Redesigning a minibinder against a YceI-like protein

An isoleucine, set between a proline and a glycine in a loop, marked the site on the target, a lipid/polyisoprenoid-binding YceI-like domain-containing protein from Rhodobacterales. The binder was a helical protein of 64 residues. Every structure and binding outcome described here was computed, not measured.

Target sequence: MIHRIALAFCLITTQATAAPEAYRLDTARSTVGFTYDFPIGDNRGTMPITAADMRIDLGNLSASRIDVTLNATGVRAGFPFAAEAMKGSELLDAARHPAITFRSTAITGTLQESRITGLLTVRGVTHPVTLTAGLYRQAETDPKDLSHLTILLTGTLNRHSFGASGYATLVGPEIGLRIVAQVER

Starting binder: MSLRERYLFRLVDAETAEEREEVKREFLRETGGRDPSMYSLLDYLSEKPPEERQEFKEWVESLQ

Structure prediction before any mutation:
């Protein structure tokens, strides 16, 4: 998986502008993936993206701002009944809280390894989370062409912090986050 | 096939509630109680309709 992504992307080595620019998220080519601790199977799922407002200053990441909305009702997971259980009142409670939102509050670090802190709201409960991100340009293009970027994000969260505490003996507390964002300007 | 997968398949293939309970007891004996998350899955599935258990088994087989 990781090696195929690396074949399509390159590091950003050129001087970028000093102003935030709007990048549009390609939802069809982007994936919000997660992992969970479950005793059998591949333990992966995905969450569809409803909307994103991404303003990225590649010359000064701290001036960037990211707002994302996910659709909890569209969650998918590998094992049977997982998606219905995840949408239920003991987990995501998607009938009452169909939107999962993230709003960045601080972005630091380098283009290859940045930290994005923001407020995540799940199940109507808001907590800060920090993601590690790398930003990459499209391979085999002009090094100054920053019109298409791939952003690879990882992190973890504790589902109990958001009240998503059901099935505690079957599913562990830690949720792994694995996000591939394809953005263009 | 892992120990967990063997017990999963035995649980799904059991035809009666008594057989499913015996599968769970054998799992506890063999693991010494040291795999509580898998025991919880066996217990969860034992309470589901047989078609749901079969669907779960088929999903696990598809990962091979």
């Amino acid at each position: 998986m990781i090696h195929r992504i690396a074949l399509a992307f390159c590091l950003i080595t050129t001087q970028a502008t000093a102003a935030p620019e709007a990048y549009r998220l390609d939802t069809a080519r982007s994936t919000v993936g997660f992992t969970y601790d479950f005793p059998i199977g591949d333990n992966r799922g995905t969450m569809p993206i409803t909307a994103a407002d991404m303003r990225i200053d590649l010359g000064n990441l701290s001036a960037s701002r990211i707002d994302v909305t996910l659709n909890a009702t569209g969650v998918r997971a590998g094992f049977p009944f997982a998606a219905e259980a995840m949408k239920g009142s003991e987990l995501l409670d998607a009938a009452r809280h169909p939107a999962i939102t993230f709003r960045s509050t601080a972005i630091t670090g380098t283009l290859q390894e940045s930290r994005i802190t923001g407020l995540l709201t799940v199940r109507g409960v808001t907590h800060p989370v920090t993601l590690t991100a790398g930003l990459y340009r499209q391979a085999e293009t002009d090094p100054k062409d920053l019109s298409h970027l791939t952003i690879l994000l990882t992190g973890t969260l504790n589902r109990h912090s958001f009240g998503a505490s059901g099935y505690a003996t079957l599913v562990g507390p830690e949720i792994g986050l694995r996000i591939v964002a394809q953005v263009e300007r | 096939m892992s120990l967990r997968e063997r017990y999963l398949f035995r649980l799904v293939d059991a035809e009666t509630a008594e057989e499913r309970e015996e599968v769970k007891r054998e799992f506890l004996r063999e693991t010494g109680g040291r795999d509580p998350s898998m025991y919880s899955l066996l217990d969860y599935l034992s309470e589901k309709p047989p078609e749901e258990r079969q669907e779960f088994k088929e999903w696990v087989e598809s990962l091979q």

That isoleucine was the target's I40, in the F38–G41 loop, and the site also took in loop residues G78–F81, Y167, T169 and L170. The binder approached with helices 1, 3 and 4. Each round altered the current lead, initially the starting binder, and was judged against it. All substitutions refer to the binder.

Our model suggested that E52N, in helix 4, hindered recognition of the target. The glutamate had rested against the target's F81, whereas the shorter asparagine only grazed it, probably offering the ring too little nonpolar surface. Contacts also shifted elsewhere, with the binder's F56 leaving the target's F38 and I40.

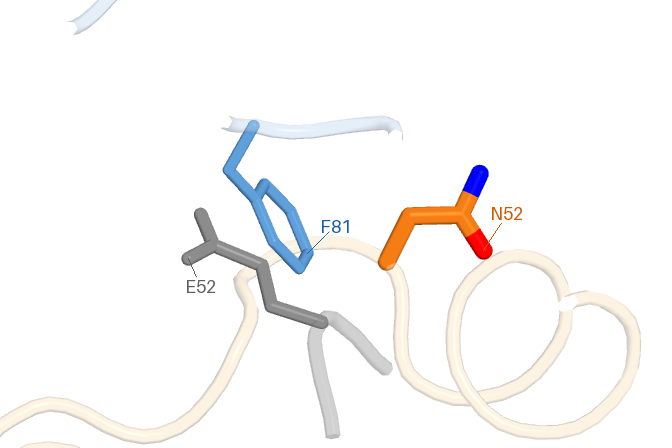
E52N beside the target's F81, with the old side chain in gray, the new one in orange and target residues in blue. The close-ups each come from a single predicted structure, whose polar contacts are dashed; some don't hold up in repeat predictions, and the text doesn't count them.

The W59F variant was predicted to bind less tightly than the current lead. This helix 4 tryptophan had lain against the target's G41, G78, F79 and P80 and hydrogen-bonded to the G78 backbone. Phenylalanine, smaller and lacking a ring NH, lost both the bond and the G41 contact, which plausibly explained the decline.

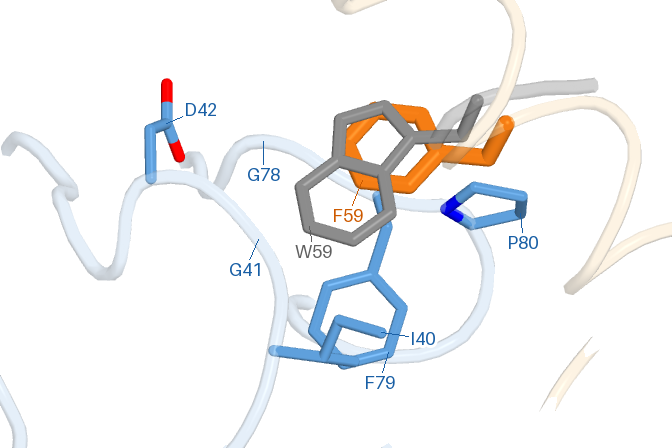
W59F among the target's I40, G41, D42, G78, F79 and P80.

Introduced into helix 3, L41I gave a severely compromised predicted affinity. The leucine had nestled among the target's F38, P39, I40 and L170, but the variant could not be placed reliably. Isoleucine is just as hydrophobic but branches nearer the backbone, so shape probably mattered here.

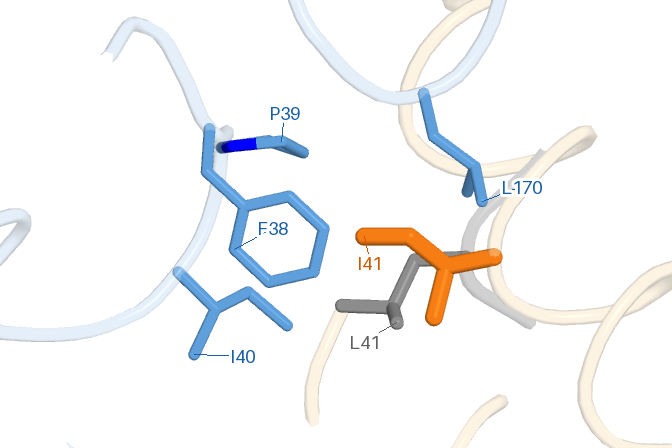
L41I with the target's F38, P39, I40 and L170.

With L8Y/W59I/L63Y in place, the modelled binder fell far short of the current lead and found no dependable binding position. L8, in helix 1, had touched the target's I40, and L63, in helix 4, its G41 and D42. Losing the tryptophan was a likely cost, but the bulky tyrosines could also have contributed.

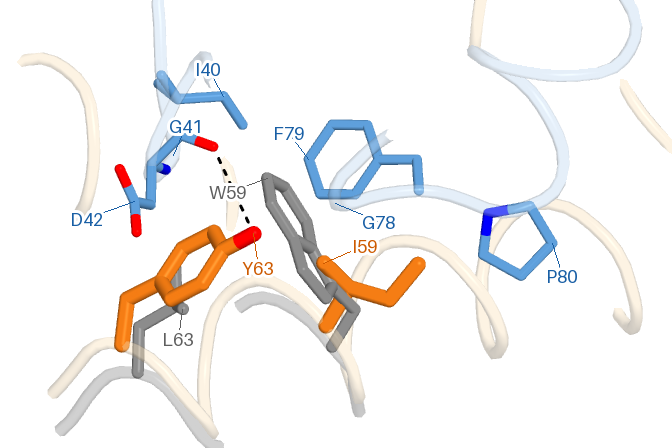
W59I and L63Y near the target's I40–D42 and G78–P80.

Our model suggested that M38D, in helix 3, greatly hindered recognition. The methionine had covered the target's P39, and no convincing complex emerged with aspartate. A short, charged side chain would be a poor partner for proline's nonpolar ring.

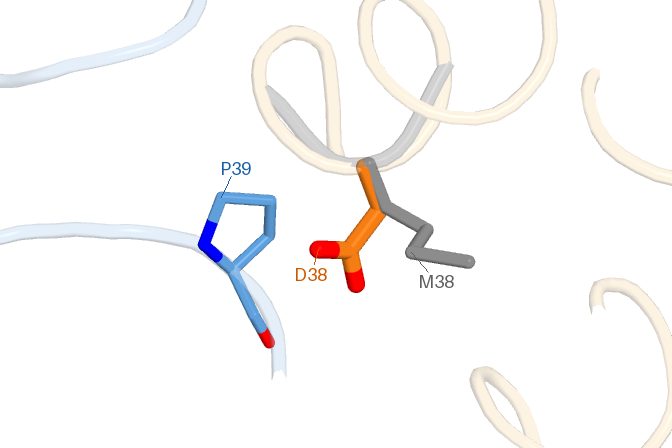
M38D by the target's P39, with the variant overlaid on the earlier design's pose.

The R4A/L41A/E52L variant was predicted to bind far less tightly, and its placement was uncertain. It gave up the helix 1 arginine that hydrogen-bonded to the backbone of the target's P39 and shortened the central leucine, while also changing the partner of the target's F81. These effects could not be separated.

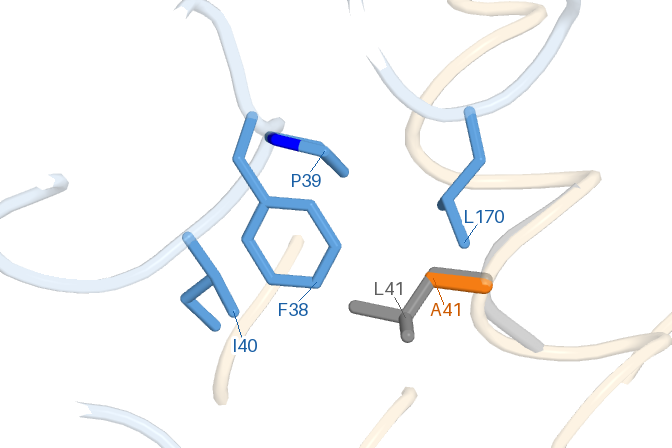
L41A with the target's F38, P39, I40 and L170, the variant overlaid on the earlier design's pose.

Introducing V60I into helix 4 left predicted affinity about the same. Both side chains met the target's I40, so the extra carbon seemed tolerated without adding anything useful. The starting binder remained the current lead.

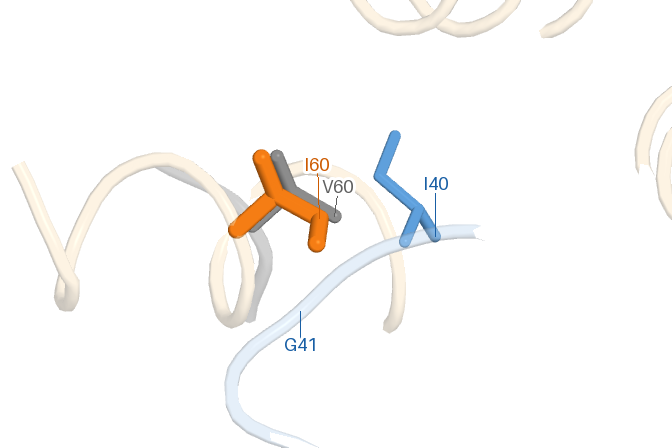
V60I next to the target's I40 and G41.

With E52Q in place, the binder was predicted to outbind the current lead, and it took over that role. Both residues leaned on the target's F81, so the contacts alone did not explain the gain. Glutamine keeps the reach that asparagine lacked while shedding the negative charge, which may suit an aromatic neighbor.

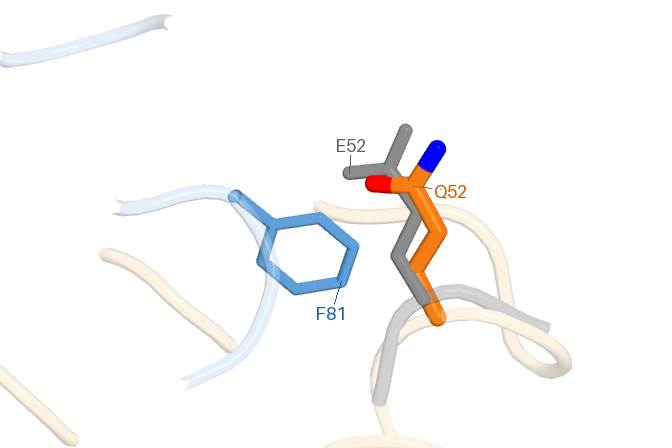
E52Q beside the target's F81.

Our model suggested that S40L, in helix 3, strongly hindered recognition. The serine had sat against the target's T169 and L170, but leucine touched only T169. The space was probably too tight for a large side chain.

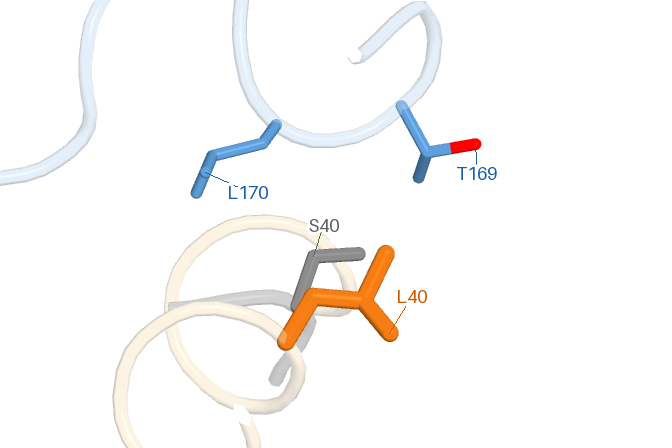
S40L at the target's T169 and L170.

The complex with the Y44K variant was computed to be far weaker, and its geometry could not be trusted. In the current lead, this helix 3 tyrosine lay against the target's Y167. A flexible, charged lysine presumably could not replace the broad face of a ring.

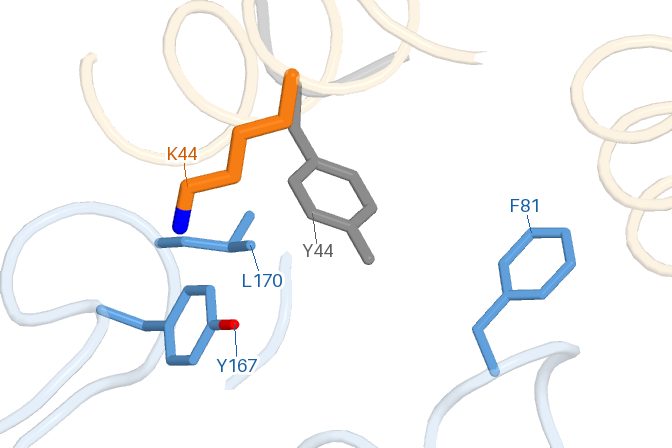
Y44K near the target's F81, Y167 and L170, with the variant overlaid on the earlier design's pose.

Introduced into the binder, Q52L roughly conserved predicted affinity, and glutamine was retained. Leucine also contacted the target's F81, suggesting that the amide was dispensable and that an uncharged side chain with enough nonpolar surface would serve.

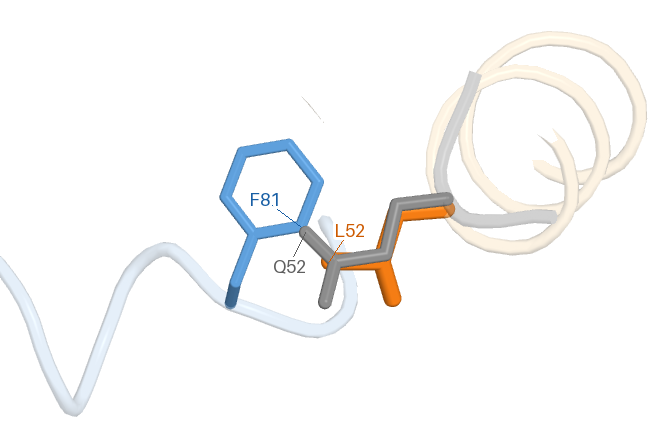
Q52L against the target's F81.

With S40A in place, the modelled binder outperformed the current lead and replaced it. Alanine kept both contacts, with the target's T169 and L170. Serine had hydrogen-bonded to T169 in the starting model, but that bond was no longer evident by this round. A methyl group may have fitted the narrow space without the cost of burying a hydroxyl.

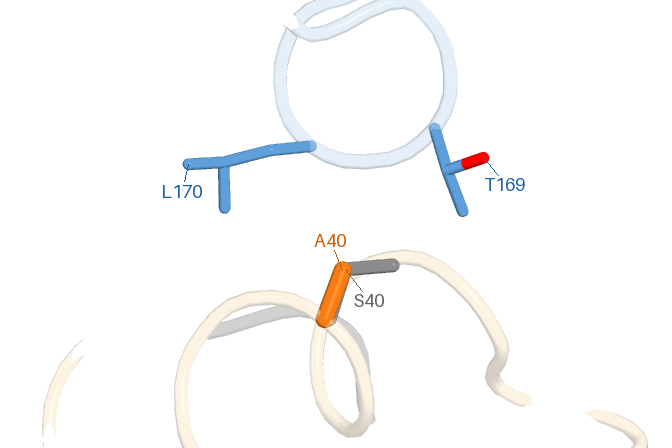
S40A at the target's T169 and L170.

Our model suggested that M38G hindered recognition. The methionine now spanned the target's P39 and I40, while glycine made no lasting contact, and the binder's neighboring S37 also left P39. As with aspartate, lost nonpolar cover was a likely cause, and glycine may also have loosened the helix.

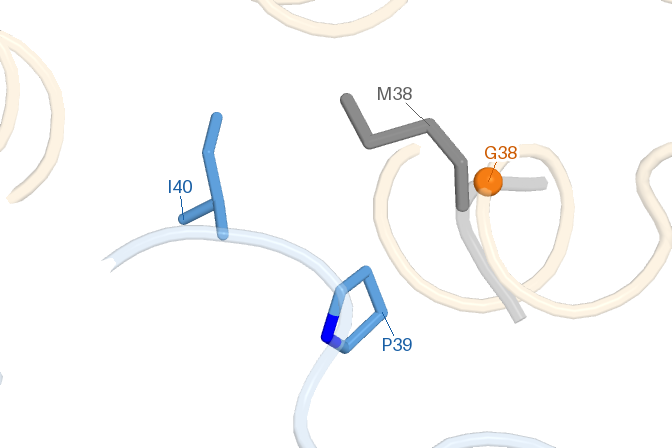
M38G near the target's P39 and I40.

The V60R variant was predicted to bind much less tightly. Valine had touched the target's I40, but arginine found no steady partner. The binder's Y44, F56 and W59 also lost contact with the target's F81, F38 and G78, respectively, suggesting that the long, charged side chain disturbed the wider fit.

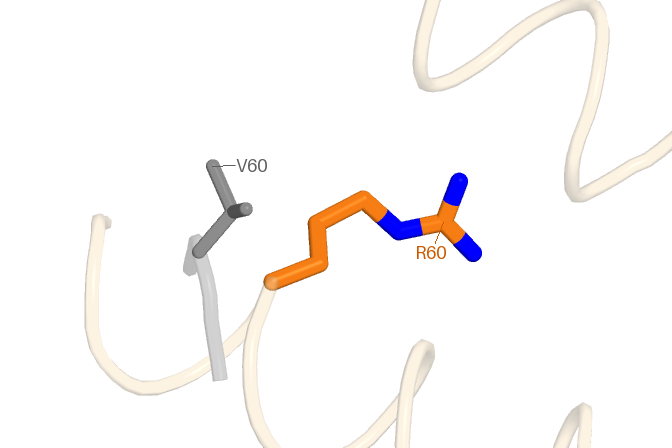
V60R, with the old binder overlaid on the new pose and no target residue near enough to draw.

Introduced together, L8V/S37A/E55D improved predicted affinity, and this variant became the current lead. V8 only brushed the target's I40, where leucine had made fuller contact. A37, in helix 3, traded serine's contact with the target's P39 for glancing ones with P39, T169 and L170, while D55, in helix 4, stayed on the target's P80. The binder's Y44 gained the target's L170, and its L63 left G41. Trimming these side chains may have let the core settle, but no single substitution could be credited.

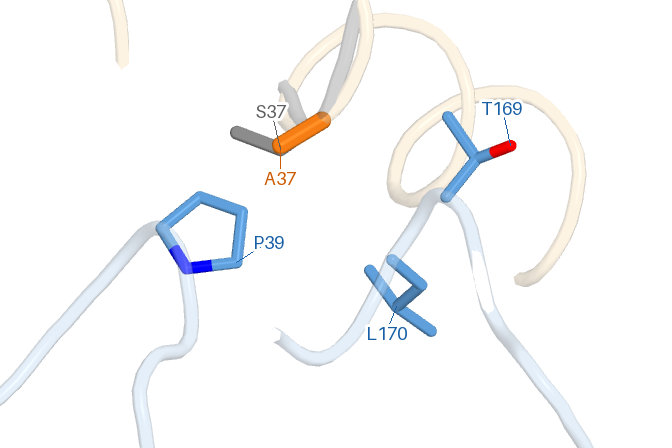
S37A near the target's P39, T169 and L170.

With F56L in place, the binder was predicted to underperform the current lead by a wide margin. This helix 4 phenylalanine had reached three target rings, F38, F79 and F81, whereas leucine kept only F81. The binder's R4 and M38 also slipped off the target's I40, although E5 and V8 gained it. The aromatic cluster probably needed a full ring to fill it.

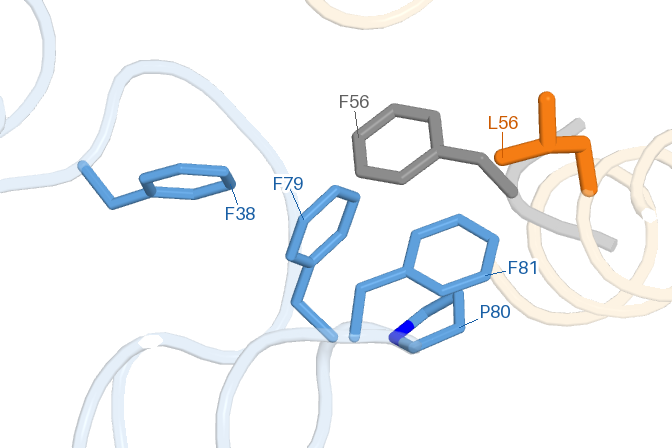
F56L among the target's F38, F79, P80 and F81.

Our model suggested that F9V/M38Q/Q52E hindered recognition. Position 9, in helix 1, had no lasting target contact before or after. The binder's Q38 barely reached the target's P39 and I40, and E52 only skimmed its F81. Both weakened contacts agreed with earlier rounds, although the individual costs were not isolated.

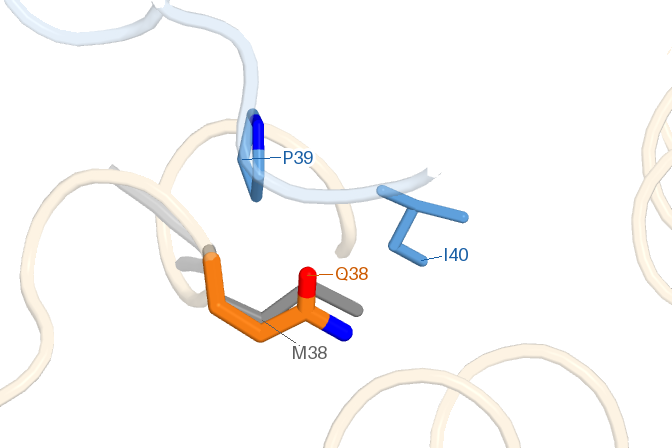
M38Q by the target's P39 and I40.

The best design overall carried L8V/S37A/S40A/E52Q/E55D. It was predicted to bind far better than the starting binder, with a confidently modelled interface.

Final binder: MSLRERYVFRLVDAETAEEREEVKREFLRETGGRDPAMYALLDYLSEKPPEQRQDFKEWVESLQ

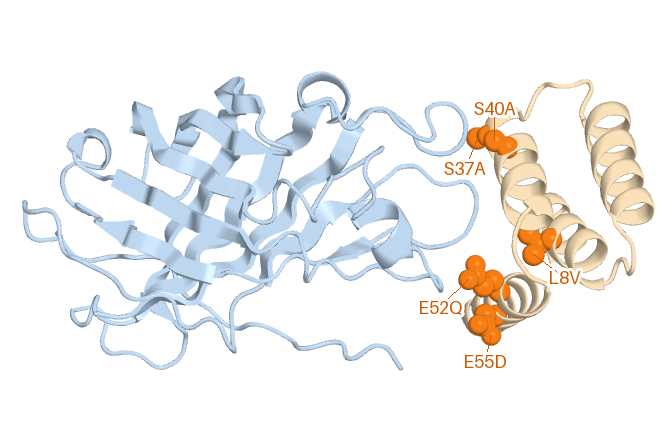
The final complex, with the target in pale blue, the binder in pale orange and side chains that differ from the start as orange spheres.

Overall, the predictions favored close nonpolar packing around the target's F38–I40 and F79–F81. On the binder, they favored leucine at 41 and methionine at 38 over the first loop, phenylalanine at 56 among the target's rings, and tyrosine at 44 against its F81, Y167 and L170. Tryptophan at 59 bridged the two loops and hydrogen-bonded to the target's G78. The binder's R4 kept a bond to the target's P39 backbone, though it was never tested alone.

Around that core, the predictions favored alanine at binder position 40, valine or isoleucine at 60, and glutamine or leucine at 52, with V8, A37 and D55 supported only as a set. They disfavored new charges at 38, 44 and 60, bulk at 40, asparagine or glutamate at 52, and even conservative-looking replacements of the binder's L41, F56 and W59.